Our target is a bacterial NADH dehydrogenase, and our binder is an antibody Fv.

The target sequence: MKTLADLRAVREKAKQDLAAREENAKFRIVVAMGTCGIAAGARSVMSAILDEMNKQAIKNTVITQTGCLGYCDQEPLVQIFEAGKPVVTYGKVNEAAARRIIQDHIRNDRIVGDFVFISH

The starting design: VH: QVQLVQSGAEVKKPGSSVKVSCKASGYTFTSYNIHWVRQAPGQGLEWMGIIDLRNGNAYYNQRFKGRVTITADESTSTAYMELSSLRSEDTAVYYCARGSKGGPELEYWGQGTLVTVSS VL: DIVMTQTPLSLSVTPGQPASISCRSSQSLLGEYSVEQLHWYLQKPGQSPQLLIYKVSERASGVPDRFSGSGSGTDFTLKISRVEAEDVGVYYCMQAVFDPATFGQGTKLEIK

Numbering runs sequentially along each chain. Every structure here is a computer prediction, and every outcome is calculated from the modelled interface rather than measured.

Let's see how the design sits. Heavy CDR-H2 covers the target's helical stretch around C36 and A39, while heavy CDR-H3 reaches target C68, C72 and D73. Light CDR-L1 and CDR-L3 gather around target G67, C68 and L69. Each round alters the best design so far, which we call the incumbent.

## Round 1: heavy N55S

We begin in CDR-H2 with heavy N55S, replacing an asparagine that hydrogen-bonds to the backbone of target A39 and A40. The variant comes out behind in the prediction, and N55 stays. No reliable pose emerges, but serine may be too short to make those bonds.

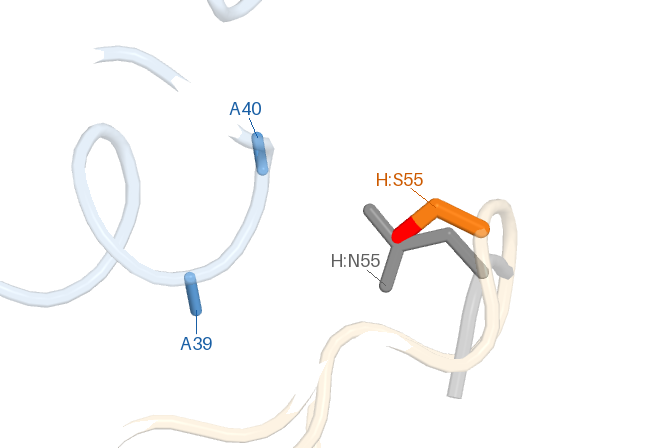
Heavy N55S beside target A39 and A40, with the old side chain gray, the new one orange and the target residues blue. Here and below, any dashes link polar atoms that lie close in one sampled model; only those that persist from model to model count as bonds in the text.

## Round 2: light V97K

Light V97, in CDR-L3, shares a backbone hydrogen bond with target C68. With V97K, the prediction falls behind the incumbent, so we keep valine. The pose is uncertain; a long, charged side chain may fit poorly where the backbones meet.

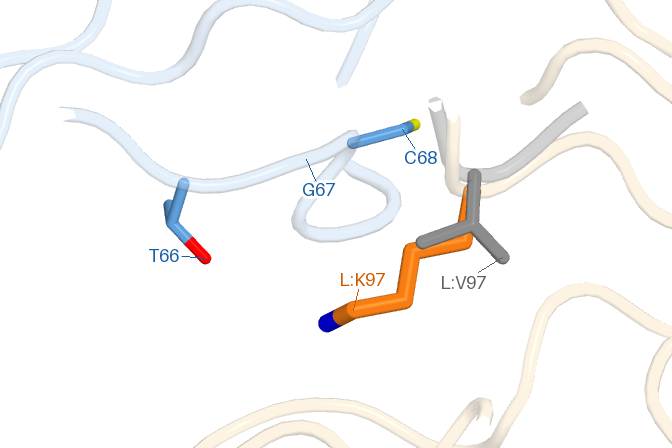
Light V97K with target T66, G67 and C68.

## Round 3: heavy G102W, light Y33D

Now we pair heavy G102W in CDR-H3 with light Y33D in CDR-L1. The glycine bonds backbone to backbone with target C72, and the tyrosine rests against target F81. The pair lands far behind and is dropped. Lacking a trustworthy pose, we can suspect crowding by tryptophan or lost aromatic packing, but cannot separate them.

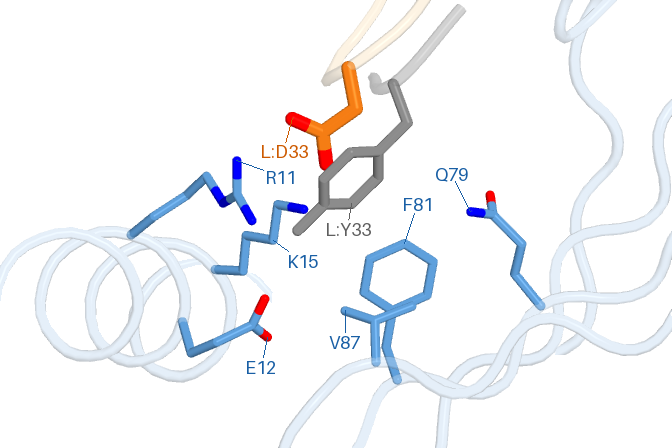
Light Y33D, laid onto the earlier design's pose, with target residues including Q79, F81 and V87.

## Round 4: heavy D52N

Heavy D52N removes the charge from a CDR-H2 residue lying against target A39. It comes out ahead in the prediction and becomes the incumbent. Asparagine keeps the same contact, so perhaps a neutral amide is simply easier to bury here.

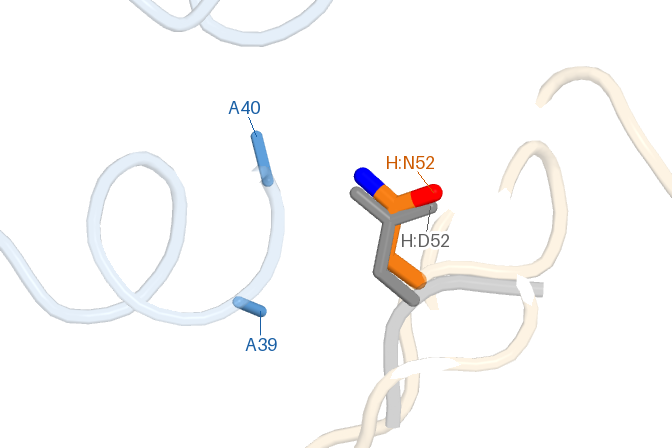
Heavy D52N beside target A39 and A40.

## Round 5: light Y33F

In this incumbent, light Y33 lies against target R28, V30, T66 and F81, and hydrogen-bonds to R28. Y33F removes its hydroxyl. The prediction is about level, and tyrosine stays. Phenylalanine preserves the packing without the bond, suggesting that the ring matters more.

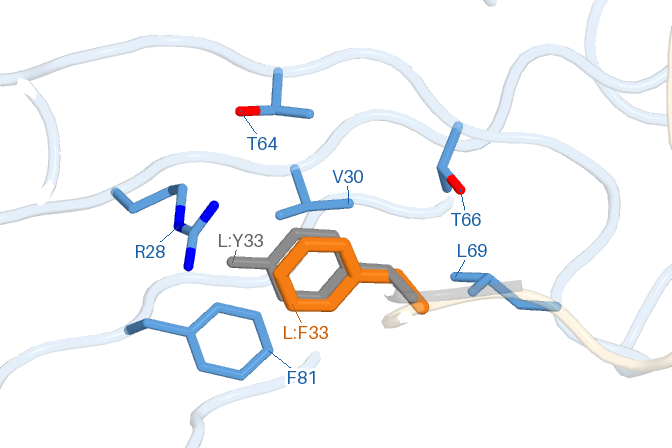
Light Y33F among target residues including R28, V30, T66 and F81.

## Round 6: light V35T

Light V35T puts a hydroxyl into CDR-L1, where valine touches target L69 and bonds through its backbone to target C68. We get roughly a tie, leaving the incumbent in place. Threonine keeps the C68 bond and swaps the packing for a hydrogen bond to L69's backbone, apparently an even trade.

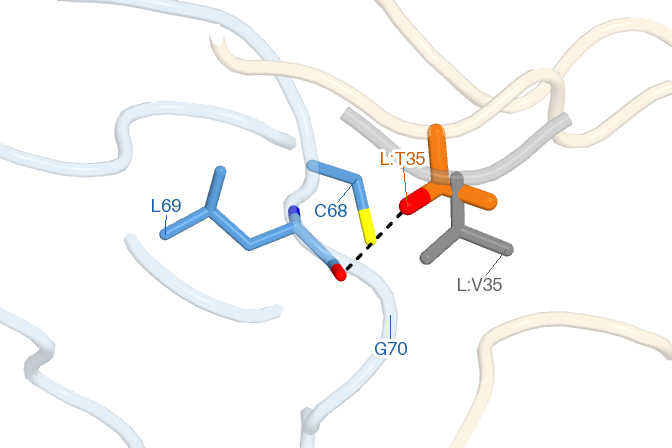
Light V35T with target C68, L69 and G70.

## Round 7: heavy I50N, light V35I

Light V35I enlarges that same valine, while heavy I50N replaces a CDR-H2 isoleucine resting on target C36 and A39. Together they fall far behind, and neither is kept. The complex cannot be placed confidently. Lost hydrophobic contact, crowding near target L69, or both could be responsible.

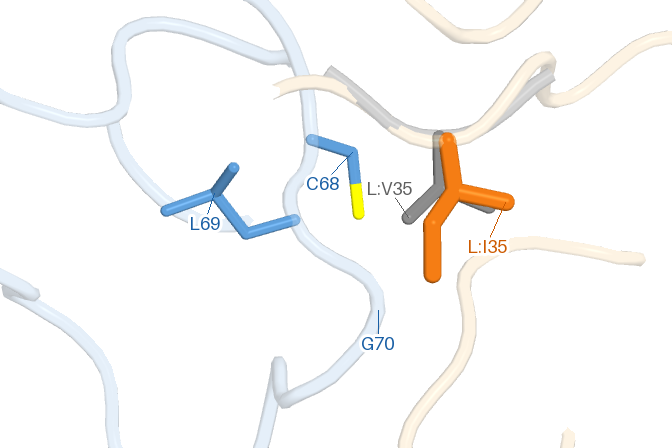
Light V35I with target C68, L69 and G70.

## Round 8: heavy N33W

In CDR-H1, heavy N33 only grazes target C36. The prediction puts N33W far behind, so asparagine remains. We have no dependable pose, though the space may be too tight for tryptophan.

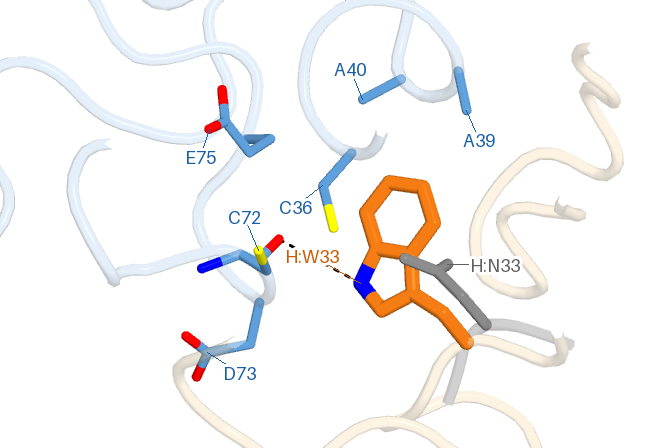
Heavy N33W among target residues including C36, A39 and C72.

## Round 9: heavy N52V

Heavy N52V puts a branched hydrocarbon where asparagine meets target A39. It comes out behind and is set aside. Valine touches target A39 and A40, but heavy R54 loses its bond to the backbone of target D73. That loss may outweigh the added packing.

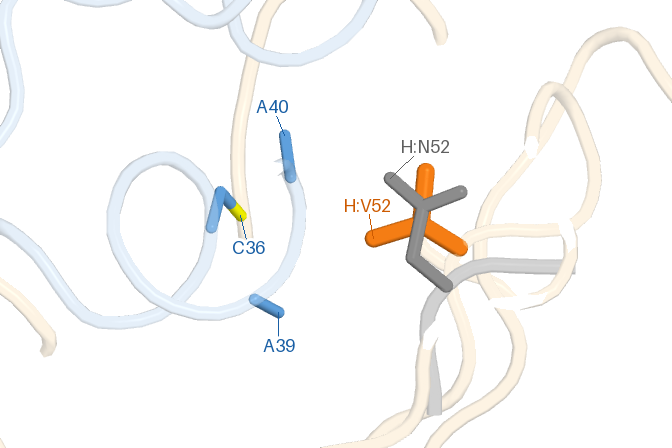
Heavy N52V beside target C36, A39 and A40.

## Round 10: heavy N52Y

At the same contact with target A39, we try heavy N52Y. This one runs level, and asparagine stays. Tyrosine lies against target A39, A40 and E75 and hydrogen-bonds to the backbone of C72 and E75. Taken together, the variants suggest this position prefers an uncharged side chain with a polar group.

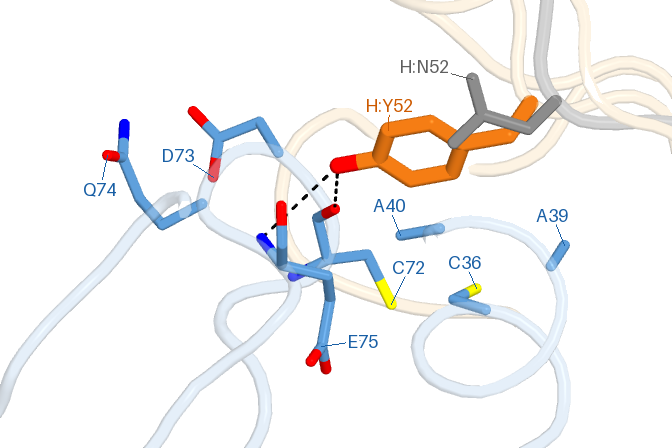
Heavy N52Y among target residues including A39, A40, C72 and E75.

## Round 11: heavy G99H

Heavy G99, in CDR-H3, has no consistent contact with the target. G99H moves ahead in the prediction, and we carry it forward. Histidine and heavy P104 now both meet target C72, and light D99 gains a hydrogen bond to target T35, while heavy K101 lets go of target D73. Plausibly, histidine fills a gap and resettles the loop.

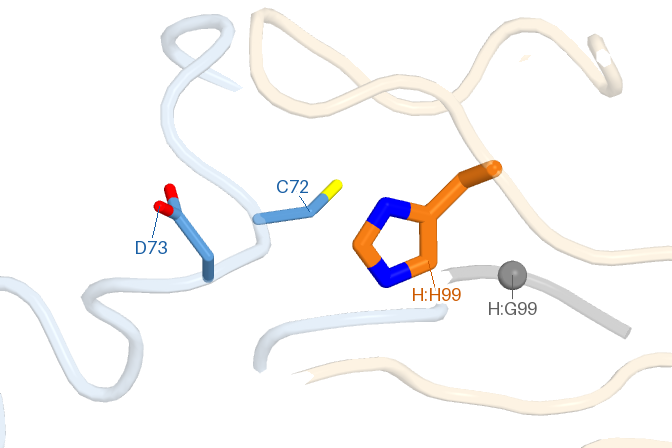
Heavy G99H beside target C72 and D73.

## Round 12: heavy Y59F

Heavy Y59F takes the hydroxyl from a CDR-H2 tyrosine spanning target T35, I38 and A39. The variant trails the incumbent, so tyrosine remains. Phenylalanine retains only the I38 contact; the hydroxyl may help seat the ring.

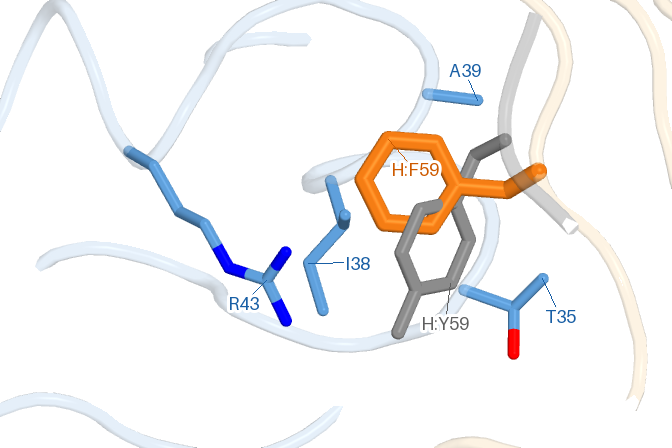
Heavy Y59F with target T35, I38, A39 and R43.

## Round 13: heavy N33R, heavy G102E

Heavy N33R and G102E both introduce charge. The asparagine brushes target C36 and C72, and the glycine now just skims target G70 and Y71. This pair comes out far behind and is discarded. Arginine presses against C36 and C72, and both new residues bond to C72's backbone. However, glutamate sits near target D73, and light Y33 loses its bond to target R28. Repulsion between the acids is plausible, though neither substitution is isolated.

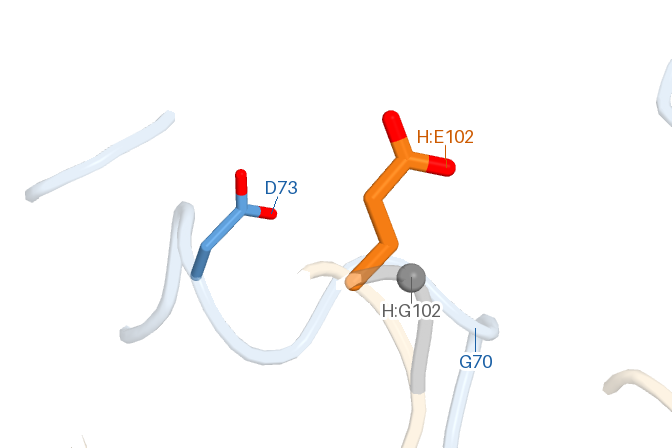
Heavy G102E with target G70 and D73, the old binder laid onto the new pose.

## Round 14: light D99Q

Light D99, in CDR-L3, hydrogen-bonds to target T35 and touches target I38. The prediction places D99Q behind, and we keep aspartate. Glutamine makes only glancing contact with target M33, T35, I38 and R43, so the missing bond is a likely cost.

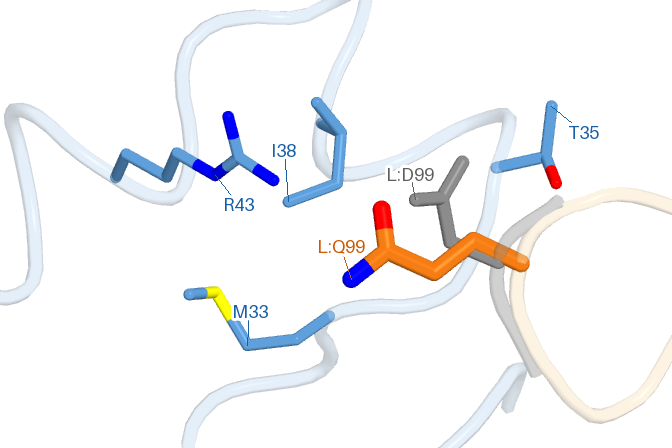
Light D99Q with target M33, T35, I38 and R43.

## Round 15: light V35T, light A101P

Here light V35T joins light A101P in CDR-L3. The valine contacts target C68 and L69, while the alanine hardly reaches target T35. The pair comes out ahead, giving us a new incumbent. Threonine keeps the backbone bond to C68, and proline and light D99 both settle against target T35. Since V35T alone was level on an earlier incumbent, proline probably drives the gain, perhaps by packing and stiffening the loop.

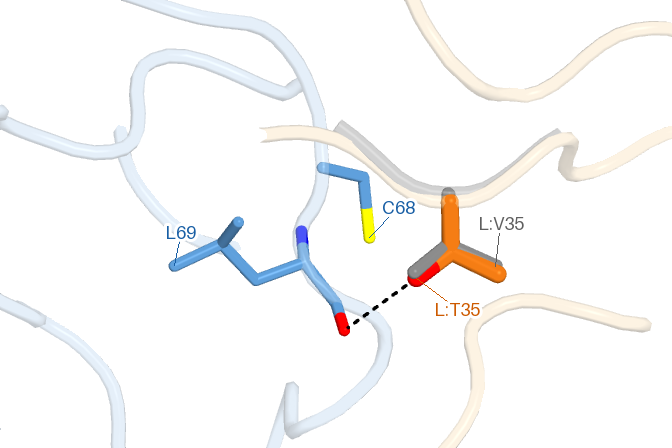
Light V35T beside target C68 and L69.

## Round 16: light D99H

Light D99H replaces the aspartate that bonds to target T35 and rests on T35 and I38. The prediction is essentially unchanged, and aspartate stays. Histidine reproduces those contacts where glutamine did not, suggesting that they matter more than negative charge.

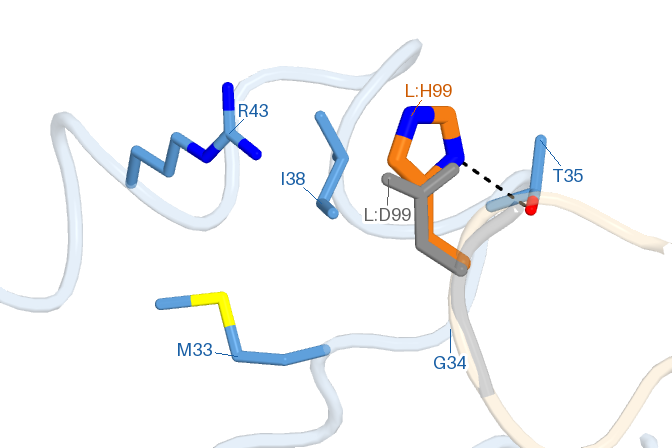
Light D99H among target residues including T35, I38 and R43.

## Round 17: heavy P104S, light T35F

Heavy P104S replaces a CDR-H3 proline lying on target C68 and C72, and light T35F replaces the threonine whose backbone bonds to C68. The result is about even, so neither is adopted. Serine makes a backbone bond with target G70, while phenylalanine finds no lasting contact. Gains and losses elsewhere in the interface may cancel.

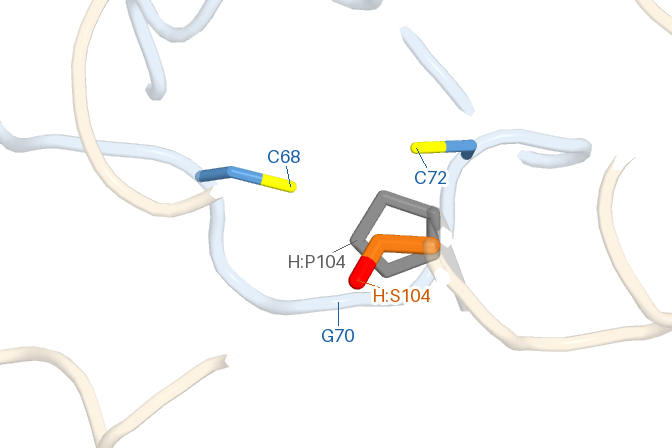
Heavy P104S with target C68, G70 and C72, the old binder laid onto the new pose.

## What this target wants

The best design carries heavy D52N and G99H with light V35T and A101P. It comes out far ahead of the start in the prediction, with moderate confidence in its interface.

Its sequence: VH: QVQLVQSGAEVKKPGSSVKVSCKASGYTFTSYNIHWVRQAPGQGLEWMGIINLRNGNAYYNQRFKGRVTITADESTSTAYMELSSLRSEDTAVYYCARHSKGGPELEYWGQGTLVTVSS VL: DIVMTQTPLSLSVTPGQPASISCRSSQSLLGEYSTEQLHWYLQKPGQSPQLLIYKVSERASGVPDRFSGSGSGTDFTLKISRVEAEDVGVYYCMQAVFDPPTFGQGTKLEIK

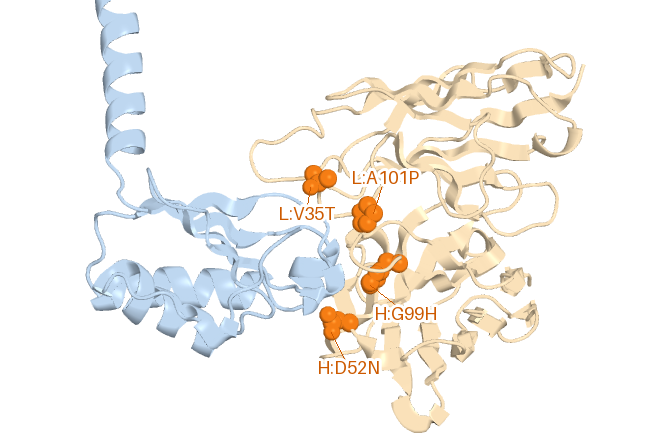
The whole final complex, with the target pale blue, the binder pale orange and side chains that differ from the start as orange spheres.

Along target T35 to A40, the predictions favor close packing with well-placed polar groups. That means asparagine or tyrosine at heavy 52, asparagine at heavy 55, tyrosine at heavy 59 and aspartate or histidine at light 99, probably helped by isoleucine at heavy 50 and proline at light 101.

Around target C68 to C72, they favor histidine at heavy 99, with backbone bonds supplied by heavy G102, light V97 and the fairly tolerant light 35. Near target F81, either tyrosine or phenylalanine serves at light 33.

The predictions discourage tryptophan at heavy 33, aspartate or valine at heavy 52, lysine at light 97, glutamine at light 99, and trimming heavy N55 or Y59. Bulk or charge at heavy 102 also looks risky, though that evidence comes only from paired substitutions.